Side-chain changes in a minibinder against a mycobacterial methyltransferase

A tryptophan lying between a hydrophobic helix and a pair of arginines distinguished the site studied here, on a class I SAM-dependent methyltransferase from Mycobacteriaceae. The binder was a three-helix protein of 63 residues. All structures and judgments of binding came from prediction, and none was tested by experiment.

Target sequence: MSHPQSTFNESATYYLGERPEMLKLVPSGVKRILELGCGEGGFSASVKRKYGAECWAMEYNPDVAQKAAKVLDRVLVGDADKNIDELPDGYFDAIVCNDVLEHLAYPQETLKRLRPKLSPDGVVVASLPNIRYLPALSQILFRRTFPLQDDGIFDRTHLRWFTRKNIVEMFEECGYEVRKLRGNGMGNPLVVTIGIVTLGYFWDAVWMQYKVVAKAK

Starting binder: DYLLYLAVMVVLFKFAIKLLKHATPKMKEALKKFIRKGGKATTPEEAKEVMEEFQDEMTDIFL

The predicted pose of the binder on its target:
């Protein structure tokens, strides 16, 4: 397979999602943003509606990118890693990576190359899957399987896997300071209970996904 | 349904807190606040806020 699903997840839900929980993490008053893997532009369009921001994006799928270009200010088509050098330096107040870093072969190199594109107070806002999510980990441990699927933690298009600690390590090694790191949404109720009765030992395993805000140092 | 989720968690934590002899004062305070506020929530929006507040507080305690 010469193109073996190393690309972004192409499900219709991904391309149409507005992700209000991630919108809350975008700093107020941003003037310019870049979104990696924008789908049809729904998230960036919501940033534009809220702040009047200039919204750039990168999208691998040319047909999807064409739709996004109707609602965004600029969409670069193709592999994000090949388009980063075309971006202006010091330009973006936020770079948004909603469920995209896990699909990159070299997310550390991408983060390093994105760093000079941020304005002085600019941030990266990202959502990433958590391989330590206890129900997912239990499938590996007790069902002895890594059950490849078309979405979720075991999405067959994922190239990288993260824990809470590894998310922090990755951003810090790339020259960022993590300013916020939270589980996304409501935790699994069984795992929340386990986290409480174990006095926090499994608290990091409560969420399927983490959301992070990191500032360039 | 946020209200159903919250109601289940309040009941579970009422029993769990009785079994936690090693919980710190901050943990116990956060759990008691969650049980109290969870019992008073009447809308899905209130339930979501109670759950998010609790999860943030415990994250700050544990992580």
């Amino acid at each position: 397979m010469s193109h073996p699903q190393s690309t972004f997840n192409e499900s219709a839900t991904y391309y149409l999602g507005e992700r209000p929980e991630m919108l809350k993490l975008v700093p107020s008053g941003v003037k310019r943003i870049l979104e990696l893997g924008c789908g049809e532009g729904g998230f960036s369009a919501s940033v534009k509606r809220k702040y009047g921001a200039e919204c750039w994006a990168m999208e691998y799928n040319p047909d999807v990118a064409q739709k996004a270009a109707k609602v965004l200010d600029r969409v670069l088509v193709g592999d994000a890693d090949k388009n980063i050098d075309e971006l202006p330096d010091g330009y973006f107040d936020a770079i948004v990576c909603n469920d995209v870093l896990e699909h990159l072969a070299y997310p550390q190199e991408t983060l390093k190359r994105l760093r000079p594109k941020l304005s002085p107070d600019g941030v990266v806002v990202a959502s990433l899957p958590n391989i330590r999510y206890l129900p997912a980990l239990s499938q590996i441990l007790f069902r002895r399987t890594f059950p490849l699927q078309d979405d979720g933690i075991f999405d067959r298009t994922h190239l990288r896997w993260f824990t809470r600690k590894n998310i922090v390590e990755m951003f810090e090694e790339c020259g960022y300071e993590v300013r916020k790191l939270r589980g996304n949404g409501m935790g699994n109720p069984l795992v929340v209970t386990i986290g409480i009765v174990t006095l926090g030992y499994f608290w990091d395993a409560v969420w399927m996904q983490y959301k992070v805000v990191a500032k360039a140092k | 349904d946020y209200l159903l989720y919250l109601a289940v968690m309040v009941v579970l934590f009422k029993f769990a807190i009785k079994l936690l002899k090693h919980a710190t004062p901050k943990m116990k305070e956060a759990l008691k606040k969650f049980i109290r506020k969870g019992g008073k929530a009447t809308t899905p929006e209130e339930a979501k806020e109670v759950m998010e507040e609790f999860q943030d507080e415990m994250t700050d305690i544990f992580l």

Residues numbered up to 63 are the binder's unless marked otherwise, and higher numbers are the target's. In the starting model, binder helix 1 ran along target M186, P189, V192 and I196, helix 2 met I196 and L199, and helix 3 reached the tryptophan, W203, and nearby R182. Each mutant was made from the current lead, initially this design.

The first mutant combined A16V, at a position without lasting target contact, and L31S, which replaced a leucine resting on I196. Predicted binding was weaker. The binder could not be placed reliably, perhaps because a small polar serine was a poor substitute beside hydrophobic I196.

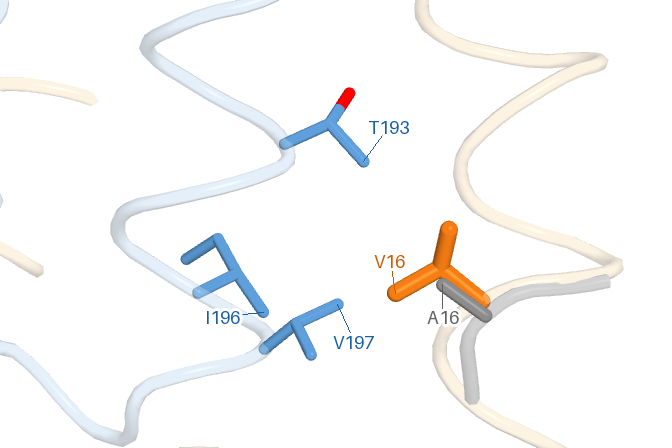
A16V near target T193, I196 and V197, with the old side chain gray, the new one orange and target residues blue. Throughout, dashed lines are the polar contacts of just the one model drawn; a bond that most other predictions lack is treated as absent in the text.

Y2E, A23L and F62Y altered a tyrosine on M186, a loop alanine grazing L199, and a phenylalanine against I196, L199, G200 and W203. This mutant came out behind in the prediction. E2 still met M186 and L23 only brushed the target, while Y62, M27 and M58 all lost I196. Poorer burial of that isoleucine was a plausible cause.

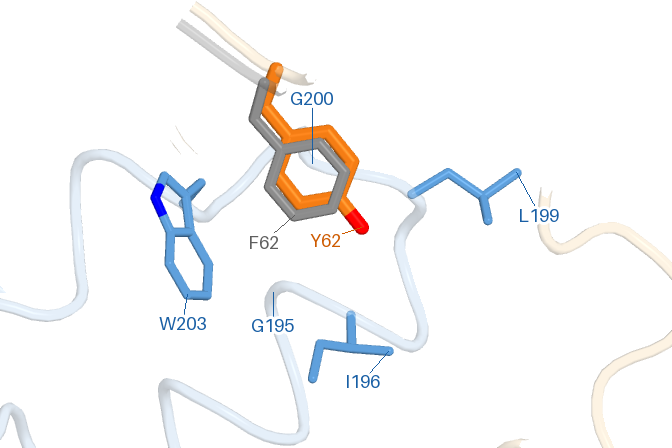
F62Y beside target I196, L199, G200 and W203.

F62Y, in the same hydrophobic patch, was next paired with A16M, at the helix 1 alanine that lacked a steady partner. The pair underperformed in silico. No dependable complex emerged, although the shared change suggested that a hydroxyl suited the patch poorly.

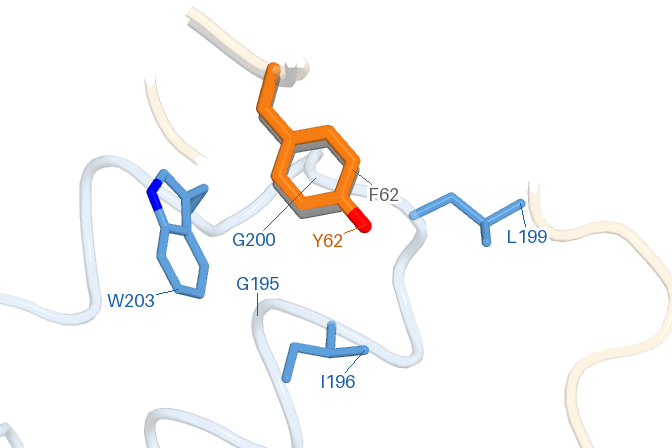
F62Y among target G195, I196, L199 and W203.

L31V, D56Y and T59I changed the leucine on I196, an aspartate salt-bridged to R182, and a threonine that touched R182 and hydrogen-bonded to W203. The result was a far poorer predicted binder. Its position was uncertain, but the new side chains could supply neither polar link, which may have contributed.

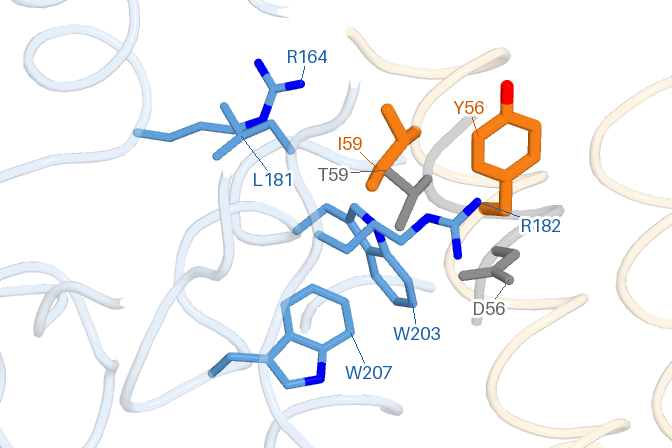
T59I and D56Y near target R182, W203 and W207.

M58Q, F62M and L63I replaced three residues around W203, of which the first two also touched I196 and the third R164 and D204. Predicted binding was much weaker. Without a trustworthy model of the complex, disturbed hydrophobic packing around the tryptophan remained a conjecture.

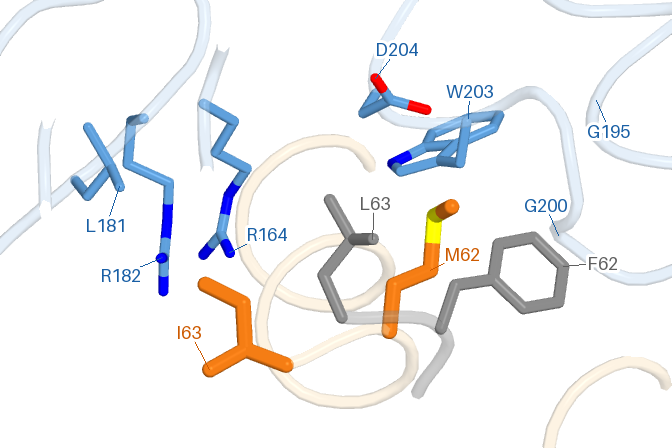
F62M and L63I, laid onto the earlier design's pose, near target R164, G200, W203 and D204.

V8E, M51I and Q55M affected a valine with no regular contact, a methionine on M186, and a glutamine that touched W207 and hydrogen-bonded to the backbone of G185 and G187. This mutant came out far ahead in the prediction and became the current lead. E8 reached P189, I51 kept M186, and M55 lay against M186, V192, W203 and W207. L12 and F13 gained P189 and T193, respectively, though some packing on V192 and I196 was lost elsewhere. Filling a nonpolar hollow with methionine may have been worth more than the glutamine's hydrogen bonds, but no change was tested alone.

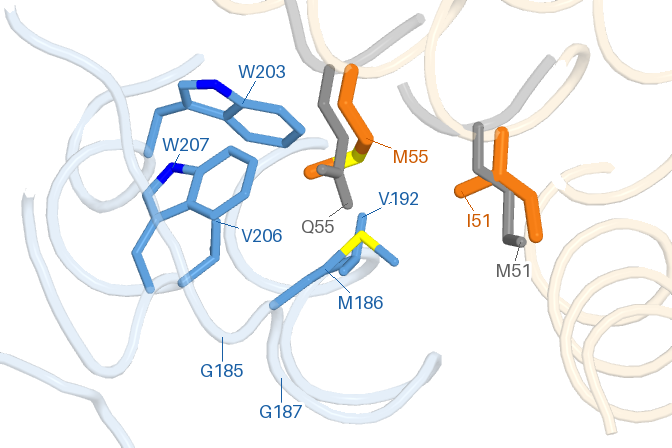
Q55M and M51I among target M186, V192, W203 and W207.

On this background, M9F replaced a methionine on P189, and T59E the threonine bonded to W203. The mutant underperformed badly in silico. F9 added V192, E59 kept the hydrogen bond and met R182, and D60 regained a salt bridge to that arginine, so the contacts did not explain the decline.

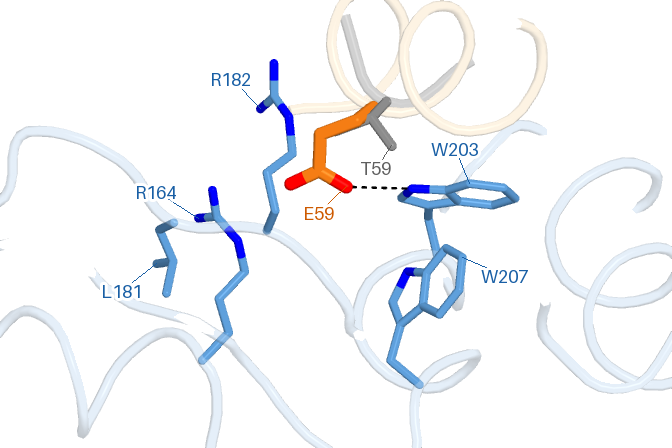
T59E near target R164, R182, W203 and W207.

M9F, at the P189 contact, then accompanied M27L, at a helix 2 methionine lying on L199. This was a poorer predicted binder than the current lead. F9 again reached V192, but L27 only skimmed I196 and L199, and F13 lost T193, suggesting a looser fit along the target helix.

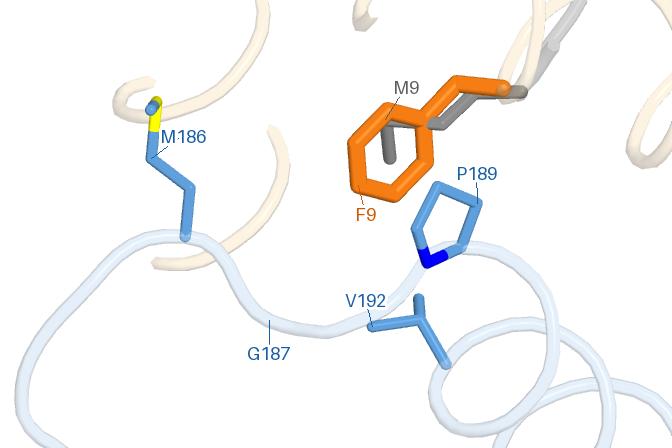
M9F beside target M186, P189 and V192.

Y5I, F54Y and F62P changed three aromatic residues. Y5 had covered M186, N188 and P189 and hydrogen-bonded to the G187 backbone, F54 had touched I196, and F62 had spanned the patch from I196 to W203. The mutant fell far behind in the prediction. No convincing arrangement was found, possibly because proline, lacking a backbone amide hydrogen, distorted the end of helix 3.

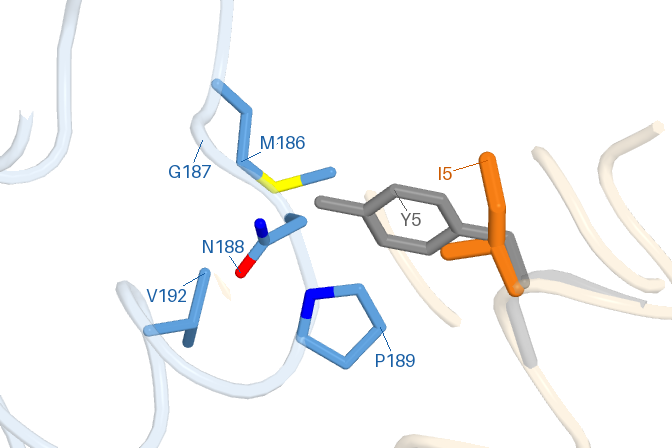
Y5I, laid onto the earlier design's pose, near target M186, G187, N188 and P189.

E8Y, F13Y and L20V altered the glutamate on P189, a phenylalanine across V192, T193 and I196, and a loop leucine on V197. Binding was predicted to be far weaker. All those contacts survived and V20 added L199, leaving no evident cause, though burying the Y13 hydroxyl may have been costly.

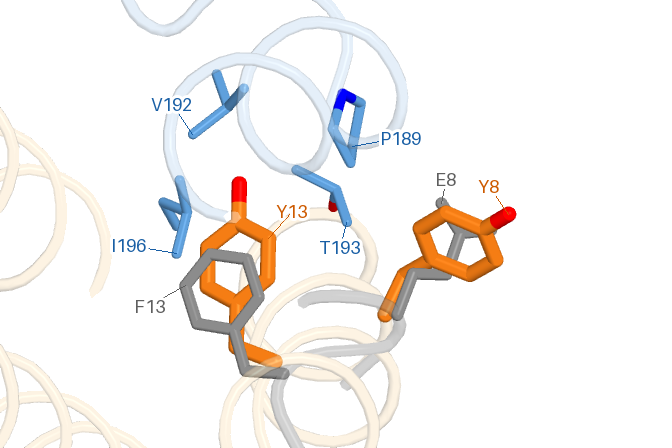
F13Y and E8Y against target P189, V192, T193 and I196.

L12Y enlarged a leucine on P189, while T59E again replaced the hydrogen-bond partner of W203. Together they made a much poorer predicted binder. Y12 extended to L190 and T193, but E59 lost the bond and made only glancing contacts. The recurrence of T59E suggested that a long, charged side chain fitted less well than threonine.

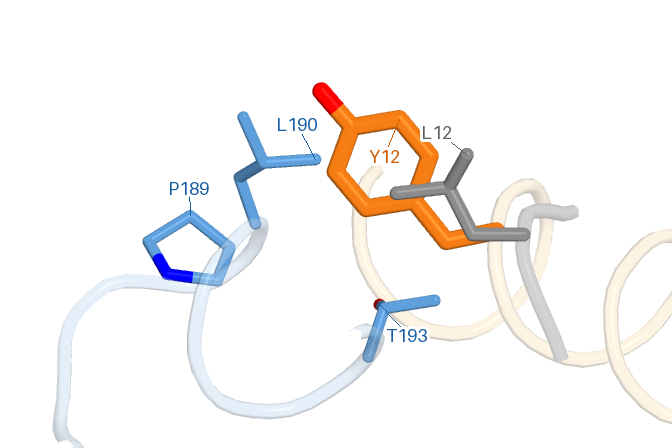
L12Y beside target P189, L190 and T193.

Y5W, F54I and F62M revisited the aromatics on M186, I196 and W203, respectively. In silico, the mutant underperformed by a wide margin. W5 kept the bond to G187 but lost N188, I54 disengaged, and M62 lost L199. E8, L12 and F13 also shed contacts, and these losses apparently outweighed gains that included a salt bridge from E52 to target K24.

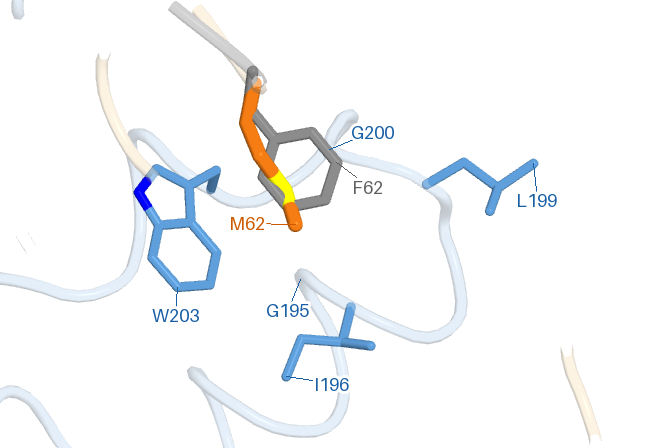
F62M near target I196, L199, G200 and W203.

Y5V shortened the tyrosine bonded to G187, and L63W enlarged the terminal leucine on R164 and W203. Predicted binding was stronger, and both changes entered the current lead. V5 retained M186 and P189 without the hydrogen bond, while W63 added L181, R182, D204, W207 and Y210. D56, T59 and D60 gained interactions with R182, although F62 lost I196. The broad indole plausibly anchored the terminus among aromatic and arginine side chains, but its effect was not separated from that of Y5V.

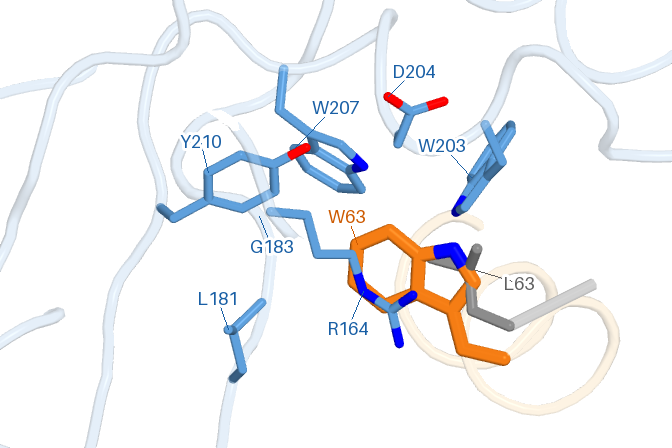
L63W among target R164, L181, W203, D204, W207 and Y210.

I51Y and T59I then replaced the isoleucine on M186 and the threonine engaging R182 and W203. The prediction put this mutant far behind. Y51 gained a hydrogen bond to the G187 backbone, but I59 made none to W203, and R182 lost its backbone hydrogen bond with D56 and its salt bridge with D60. Erosion of this polar network was the likely cost.

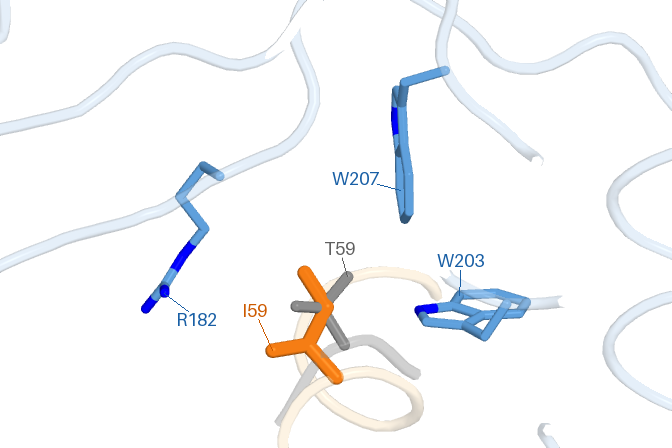
T59I beside target R182, W203 and W207.

V5F put a ring at the contact with M186 and P189, and F54V removed one from I196. Predicted binding was essentially unchanged, and the current lead was retained. F5 added N188 and target F8, whereas V54 had no lasting contact, so gain and loss may have cancelled.

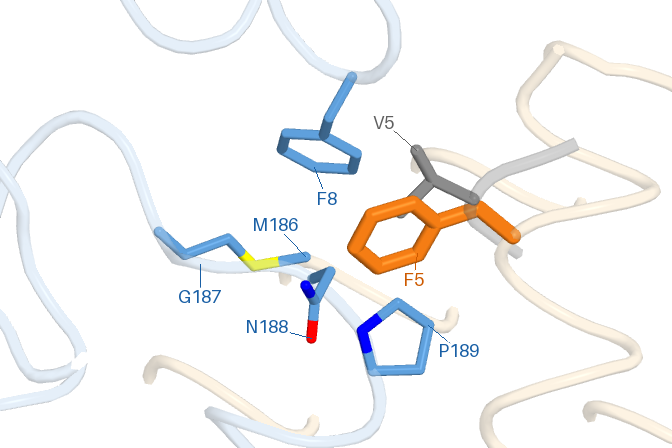
V5F near target F8, M186, N188 and P189.

Y2L, M9F and D56E changed the tyrosine on M186, the methionine now on P189 and V192, and an aspartate paired with R182. The mutant was a far poorer predicted binder. E56 kept the salt bridge but lost the backbone hydrogen bond. The binder shifted, withdrawing L2, F9 and F13 from their partners and bringing in V11 and F15, which suggested that helix 1 no longer seated as before.

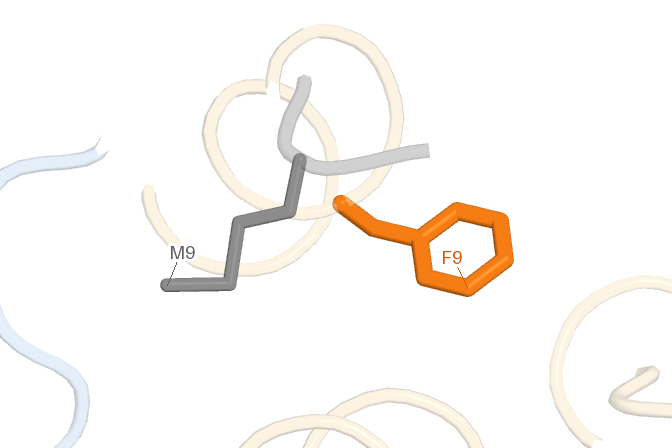
M9F, with the old binder laid onto the new pose and no target residue near enough to draw.

The best design overall was therefore the Y5V and L63W mutant, which had inherited V8E, M51I and Q55M. It far outperformed the starting binder in silico, and its interface was predicted with confidence.

Final binder: DYLLVLAEMVVLFKFAIKLLKHATPKMKEALKKFIRKGGKATTPEEAKEVIEEFMDEMTDIFW

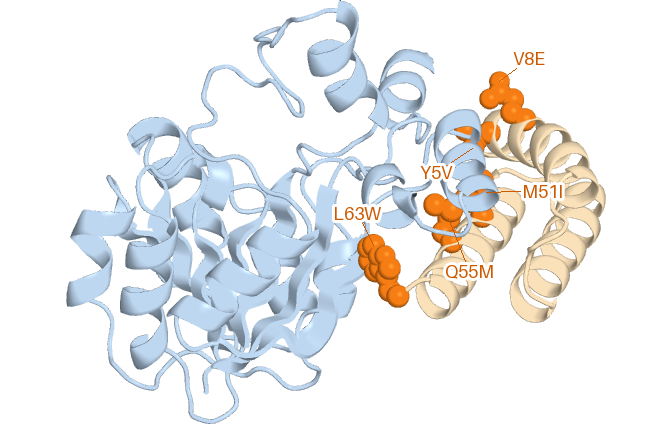
The final complex, with the target pale blue, the binder pale orange and side chains that differ from the start as orange spheres.

The predictions favored a hydrophobic face with a polar anchor beside it. Around target W203 and W207, they preferred flexible, nonpolar M55, phenylalanine at 62 and a large aromatic at 63. At R182 they favored acidic D56 and D60, with small, polar T59 hydrogen-bonding to W203. M9, L12, F13, L20 and L31 provided nonpolar cover from P189 to V197, and Y2 and I51 covered M186, where position 5 could manage with valine or phenylalanine and no hydrogen bond. Because changes always came in groups, these preferences remained inferences. The choices to avoid were replacing T59 or F62, placing phenylalanine at 9 and adding hydroxyl groups against I196, all of which appeared only in mutants with weaker predicted binding.